Client: The target is a phosphoesterase, with this sequence: MLLVAVSDSHDNIAAIKKLGDALRSRGVSLVIHAGDWVSPFTARFLREAVGEGVRVVGVWGNNEGERPYFLEVAKKFNVEIAGDAAELEVAGRKIAVYHGTSPVLLKALAESGLYDIVIYGHTHQAVIEKRGRTLVVNPGELCGCLTGRSSYALINVEKLEVDLIYLT

The starting minibinder is: QRLEDLPPRERRALKQRLRNAVNQAKRRGGPEFADLRPELFEIEYVSEDYQQLAVHDGRRYLVAYGQLRRVQ

Structure prediction before any mutation:
Amino acid sequence: MLLVAVSDSHDNIAAIKKLGDALRSRGVSLVIHAGDWVSPFTARFLREAVGEGVRVVGVWGNNEGERPYFLEVAKKFNVEIAGDAAELEVAGRKIAVYHGTSPVLLKALAESGLYDIVIYGHTHQAVIEKRGRTLVVNPGELCGCLTGRSSYALINVEKLEVDLIYLT
Amino acid sequence: QRLEDLPPRERRALKQRLRNAVNQAKRRGGPEFADLRPELFEIEYVSEDYQQLAVHDGRRYLVAYGQLRRVQ
């Protein structure tokens, strides 16, 4: 089972469209967005980019100011928003998603031993590391807005293998 | 389409989007963005795909693709 992790899209709709093009025909079942979508409009554009057959799950970052409206748009486009953090079980793997605004909370999740995968964002820096049994992944910034490099993570869930992929 | 023709929640979301784009431009650096204040922008036009034309101190900027660019 293939999942894609993204974060920190910051309203870069062109990057979202490029992501959709890159994922077309790759058999991706799940897209996880680790926060800082920013405006509600990105929920629509992410759905349109990845198509109807892909589950989309996201969490809040620290920059979503119109959350009630965001939830309305997300519902309309079948985008699941799990609040500040998400816990998923996918292909027998336990996955936590948290934006990472609090380093203390991120450390607690990453070092708890409860998860096979922890996905975060916030720093705009792509990271792949292991902490004990846990694969800890920051997909980098989808926006490319701070580093100049747009990226996402492609994860084989059963194998716990991660590829960091740059769109720019 | 004009900003005042949109529902209040859409206007707020577009203003927040502009604020984010300005702040990201200032964080990236460059002297052309250092003095920008998000609250002093006026959104002049919003396209159907939510690109925004905005004005600060007589200068026009485009908010597109999560980025702020001077266009005049």

Consultant: Every structure and outcome here is a model's prediction, not an experimental measurement.

Client: The first trial is L14I, in the binder's first helix, where L14 rests against the target's F41. What happens?

Consultant: Predicted binding is essentially unchanged. I14 still meets F41, though the binder's E10 loses its hydrogen bond to the target's Y69. Either hydrophobic shape seems to fit, and the starting design stays.

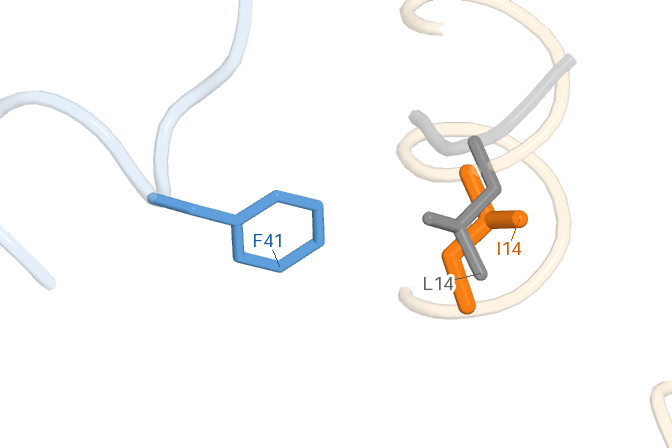
L14I beside the target's F41, with the old side chain gray, the new one orange and target residues blue. Dashes in these pictures mark polar contacts in a single prediction; the description keeps to bonds found in a majority of the models.

Client: Y50, on the binder's second strand, also touches the target's F41. What about Y50F?

Consultant: Predicted affinity stays about level, so the mutation is not kept. F50 reaches the target's F41 and F45, while the binder's R27 slips off the target's L146. The tyrosine hydroxyl appears dispensable.

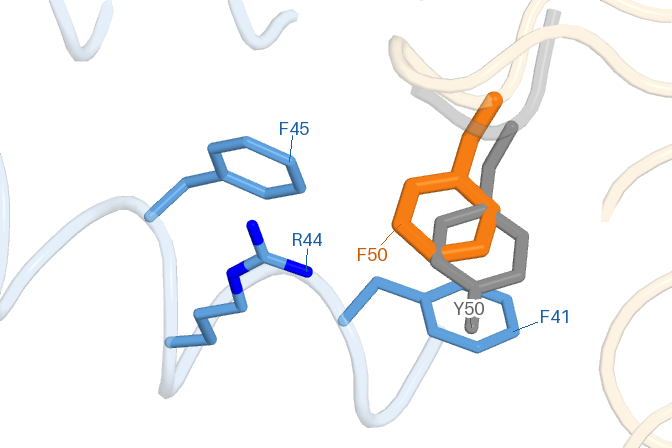
Y50F with the target's F41, R44 and F45.

Client: Back in the first helix, R17 lies against the target's D11. How does R17F fare?

Consultant: Predicted affinity increases, making this the best design so far. F17 keeps the D11 contact and adds the target's I13 and F41, so a nonpolar ring probably suits this largely hydrophobic spot better than a charge does.

Other contacts shift too. The binder's N20 switches its hydrogen bond from the target's H10 to D11, the backbone of its E48 bonds to the target's R44, and its Y65 meets the target's K17. Binder residues E10 and Q16 lose their hydrogen bond to Y69 and packing against G65, respectively.

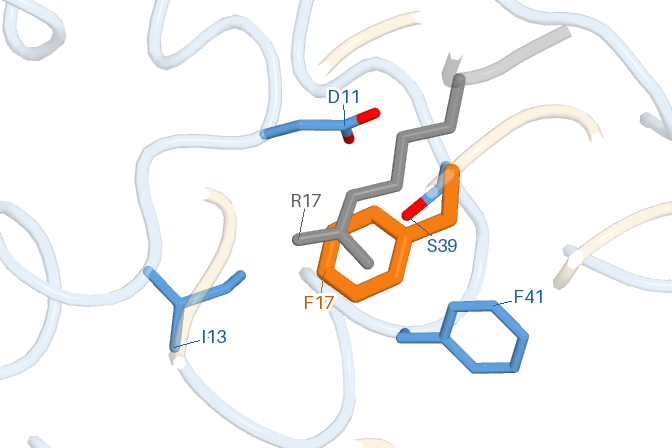
R17F among the target's D11, I13, S39 and F41.

Client: The binder's Q51, on the second strand, has no stable contact with the target. What does Q51E do?

Consultant: It leaves predicted binding much as it was and is set aside. E51 makes no lasting contact either. A salt bridge appears between the binder's D49 and the target's R44, without evident benefit.

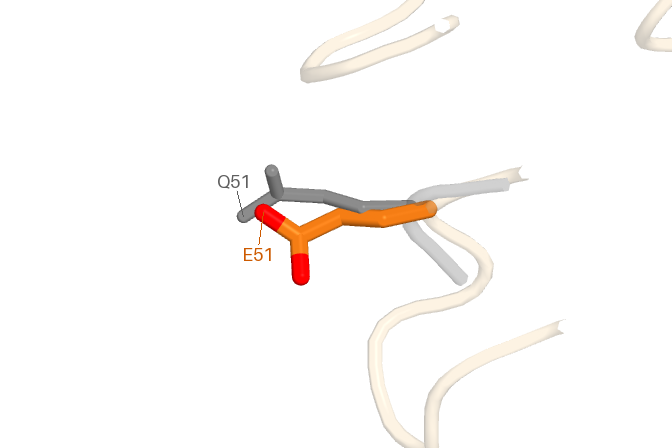
Q51E, with no target residue near enough to draw.

Client: And L40E, at a binder loop position that likewise lacks steady contact?

Consultant: There is no real change in predicted affinity, and L40 stays. The glutamate does not engage the target, which may be why the added charge matters so little.

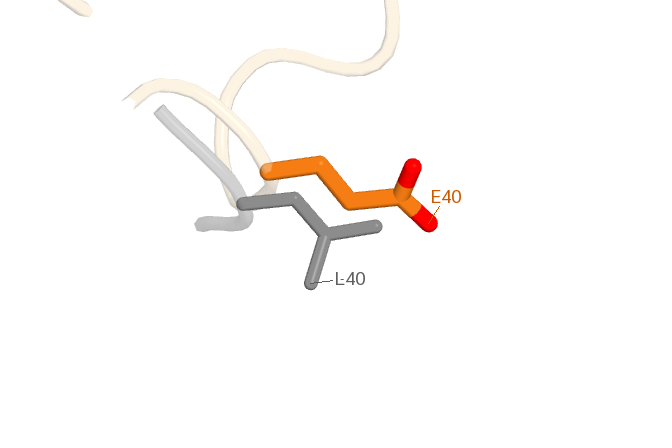
L40E, with no target residue close enough to show.

Client: The binder's F17 sits against the target's D11, I13 and F41. What comes of F17Y?

Consultant: Predicted affinity is lower, so F17 remains. The variant has no reliable pose from which to read contacts. One possibility is that the hydroxyl is crowded, or is buried without a hydrogen-bonding partner.

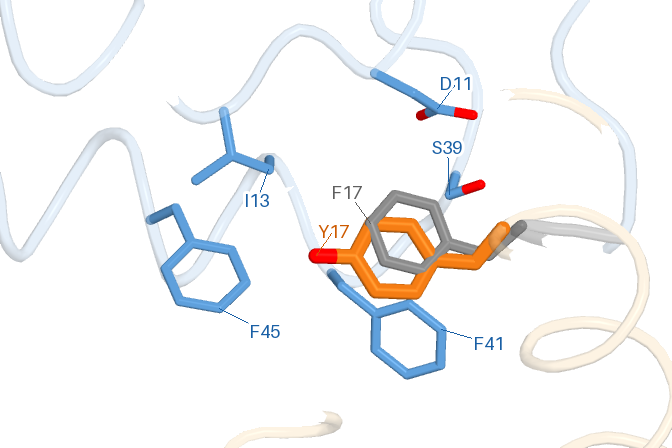
F17Y with the target's D11, I13, S39, F41 and F45.

Client: The next trial pairs R12K with A13D in the first helix. R12 forms a salt bridge with the target's E66, and A13 nestles against its P40, F41 and Y69.

Consultant: Predicted binding is greatly reduced, and both mutations are dropped. The binder cannot be placed with confidence. Burying aspartate among nonpolar rings could be costly, and lysine may pair less well with E66, but the two effects cannot be separated.

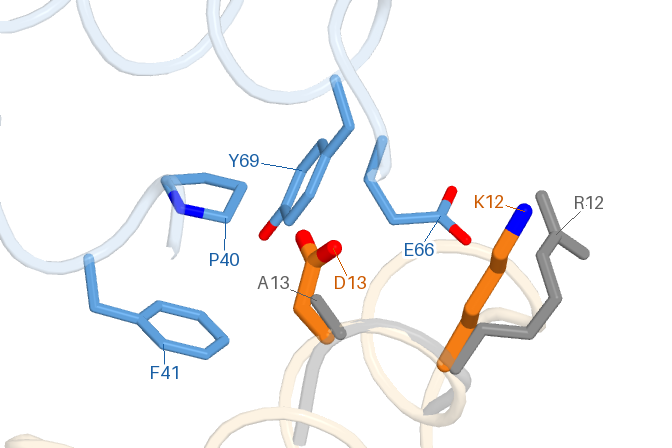
R12K and A13D, overlaid on the earlier design's pose, with the target's P40, F41, E66 and Y69.

Client: R9, in the same helix, leans on the target's Y69 and forms a salt bridge with its E72. What about R9E?

Consultant: Predicted affinity is about the same, and R9 is retained. E9 still lies against Y69 but now puts a negative charge near E72. That salt bridge apparently contributes little, perhaps because water screens it.

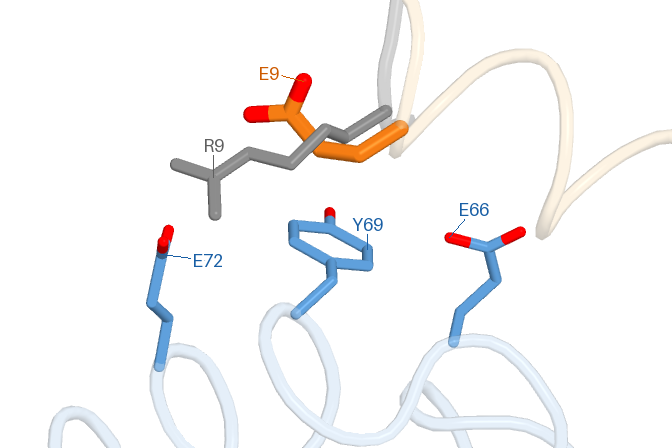
R9E near the target's E66, Y69 and E72.

Client: On the binder's fourth strand, Q67 hydrogen-bonds to the target's N12. How does Q67D do?

Consultant: Predicted binding is effectively unchanged, so Q67 stays. The shorter aspartate gives up the bond and only grazes the target's A14, suggesting that the bond is not essential.

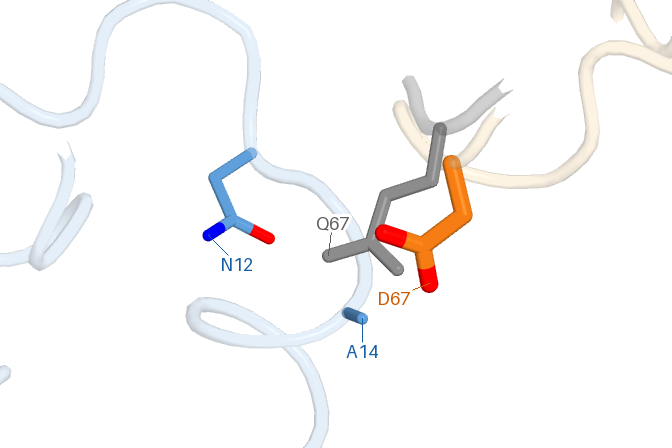
Q67D beside the target's N12 and A14.

Client: In the best design so far, the binder's Y50 touches the target's F41 and F45. What happens with Y50K?

Consultant: Predicted affinity is higher, and K50 is carried forward. It touches both phenylalanines, plausibly laying its carbon chain along the rings with its charge left in water. The binder's Q24, R27 and D49 also gain contacts with the target's C145, L146 and R44, respectively. The benefit may come from this wider fit, since the D49 salt bridge also arose with Q51E to no clear effect.

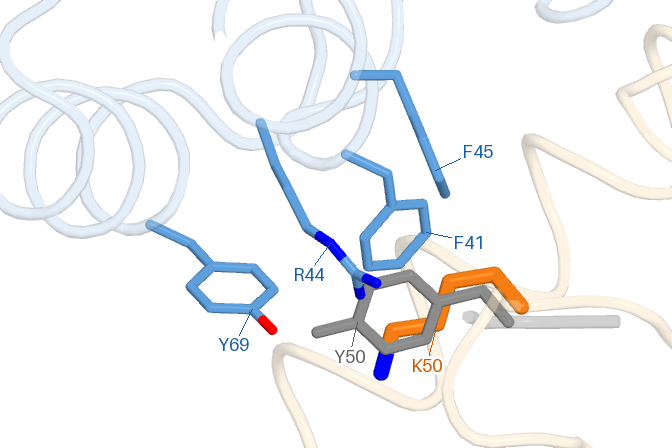
Y50K with the target's F41, R44, F45 and Y69.

Client: What about D49R, at the binder loop residue making that salt bridge to the target's R44?

Consultant: Predicted affinity decreases sharply, and D49 is kept. R49 finds a salt bridge with the target's E48 but sits close to the positive R44. The binder's R27, R28 and K50 lose contact with the target's L146, C145 and F45, respectively. Charge repulsion probably unsettles the broader interface.

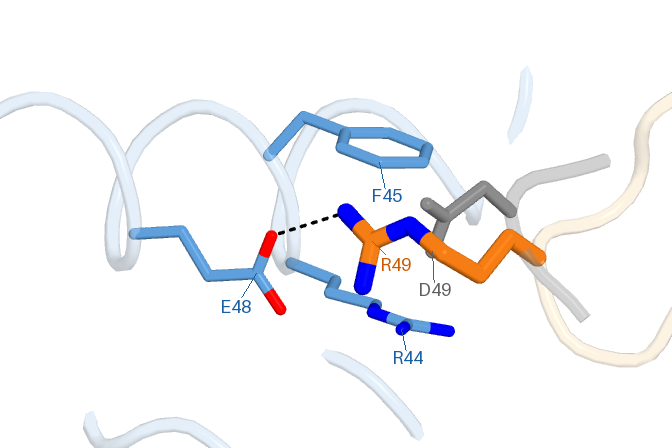
D49R near the target's R44, F45 and E48.

Client: Now take L14A with E48D. The binder's L14 touches the target's F41, and its loop residue E48 bonds through the backbone to the target's R44.

Consultant: Together they leave predicted binding roughly unchanged, and neither is adopted. D48 keeps the backbone bond, as a similar side chain might be expected to. Both A14 and the binder's A13 lose touch with F41, so a large residue at position 14 seems unnecessary.

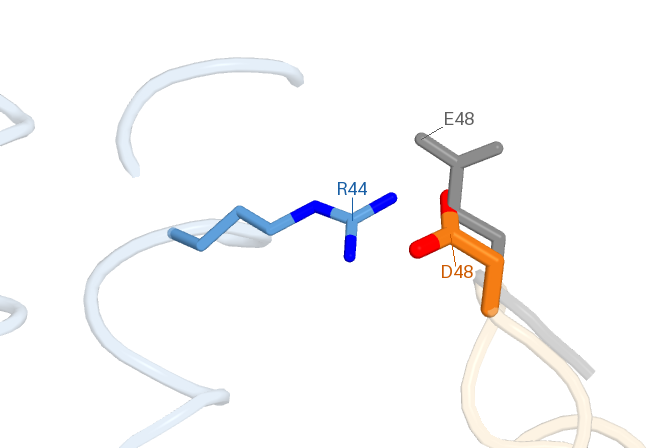
E48D beside the target's R44.

Client: Q52, on the binder's second strand, makes no lasting target contact. What does Q52V bring?

Consultant: Predicted binding is improved, giving a new best design so far. V52 has no steady contact either, so the interface does not explain it. Valine favors strands and might stabilize the binder's own fold.

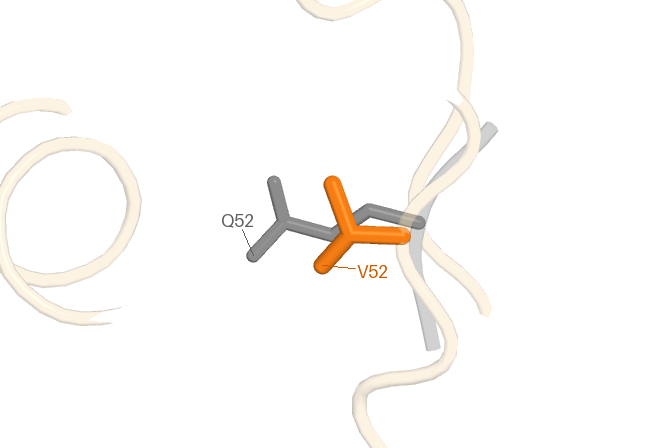
Q52V, with no target residue within drawing range.

Client: How about A13V with Q16G in the first helix? A13 meets the target's P40, F41 and Y69, while Q16 only brushes its D11 and V38.

Consultant: Predicted affinity increases, and both are carried forward. V13 keeps alanine's partners and adds the target's E66, G16 just skims D11, and the binder's R28 reaches the target's G148. Valine may fill the space better, or glycine may let the helix settle closer; neither mutation is tested alone.

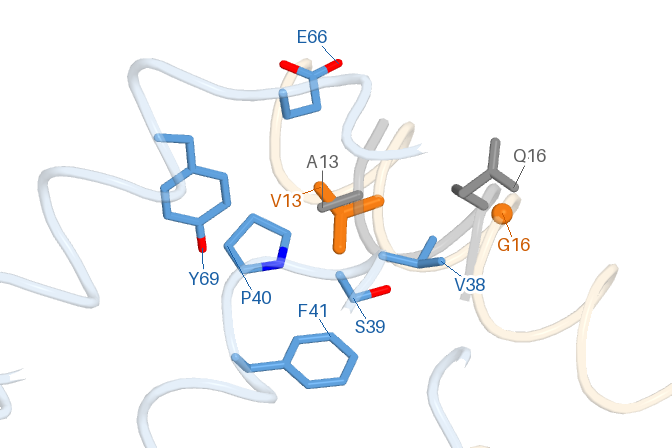
A13V and Q16G with the target's V38, S39, P40, F41, E66 and Y69.

Client: Another trial combines R12Y and E48R. The binder's R12 has its salt bridge to the target's E66, and its E48 has the backbone bond to the target's R44.

Consultant: Predicted affinity is far lower, so neither is kept. Y12 touches E66 without the charge pairing, R48 retains the backbone bond, and the binder's R28 leaves the target's G148. The lost salt bridge, a new positive charge near R44, or both could be responsible.

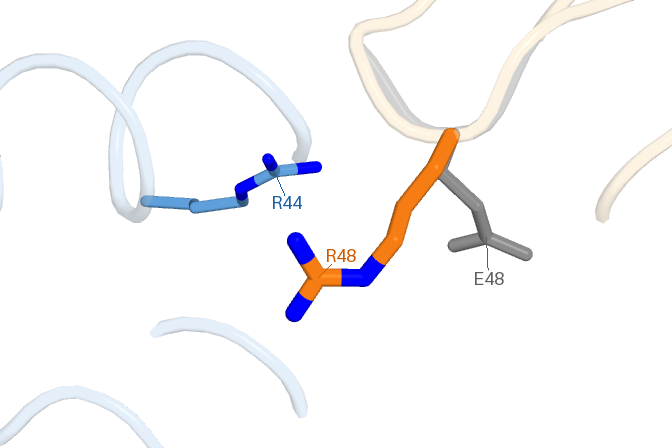
E48R beside the target's R44.

Client: What of R9Q with K50Y? The binder's R9 contacts the target's Y69 and pairs with its E72, while K50 lies on its F41 and F45.

Consultant: The pair causes a large decrease in predicted affinity and is discarded. Q9 keeps Y69 but loses the salt bridge, Y50 touches both phenylalanines, and the binder's R28 loses the target's C145 and G148. Because R9E was tolerated and Y50K helped, the return to tyrosine is the likelier cause, though this trial does not isolate it.

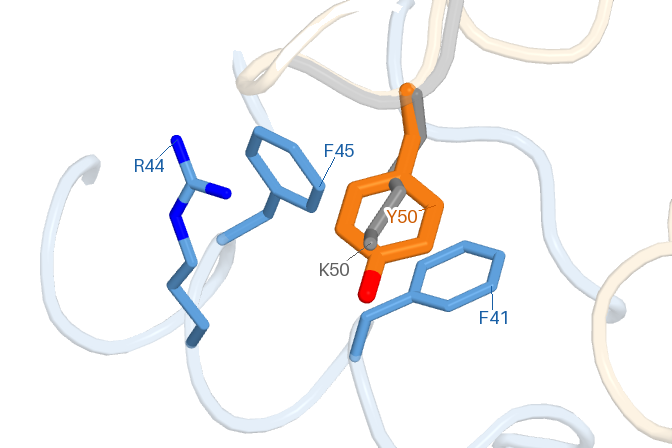
K50Y with the target's F41, R44 and F45.

Client: The binder's R27, in the first helix, rests on the target's L146. How does R27F fare?

Consultant: Predicted affinity holds about steady, and R27 stays. F27 also rests on L146, so arginine's carbon chain may already supply what this contact needs.

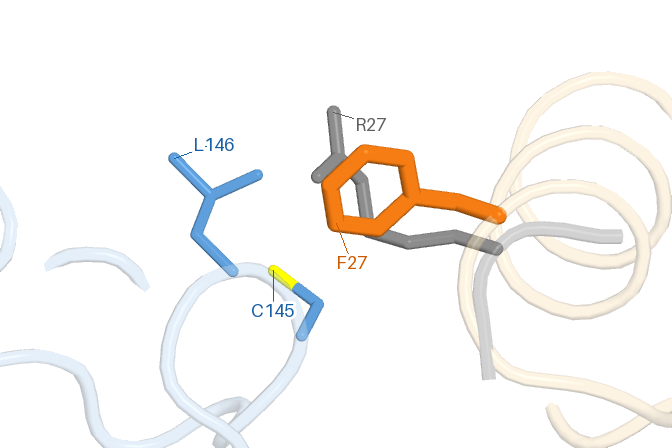
R27F beside the target's C145 and L146.

Client: Which design is best overall?

Consultant: The one carrying A13V, Q16G, R17F, Y50K and Q52V. Its predicted affinity is far higher than the starting design's, and its interface is modelled with confidence.

Its sequence is: QRLEDLPPRERRVLKGFLRNAVNQAKRRGGPEFADLRPELFEIEYVSEDKQVLAVHDGRRYLVAYGQLRRVQ

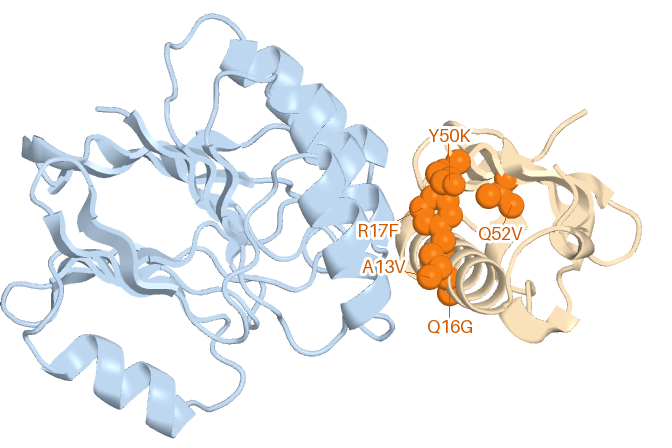
The final complex, with the target pale blue, the binder pale orange and side chains that differ from the start as orange spheres.

Client: So what does this target want from a binder?

Consultant: The predictions favor nonpolar packing around the target's F41. That means phenylalanine at binder position 17, also touching I13, and a compact hydrophobic residue at 13, against P40 and Y69, with valine favored alongside G16. At 50, lysine does better than tyrosine across F41 and F45. Away from the contacts, valine is preferred to glutamine at 52.

Around that core, they favor keeping the binder's R12 by the target's E66, and its acidic 48 and 49 by the target's R44, although only position 49 is tested alone. The binder's N20 bonds to the target's D11, its Y65 holds the target's I13, A14 and K17, and its Q24, R27 and R28 cover the target's loop from C145 to G148. Binder positions 9, 14, 27, 40, 51 and 67 tolerate the single mutations tried.

The predictions argue against tyrosine at 17, a positive charge at 49 facing the target's R44 and, less certainly, an acidic residue at 13.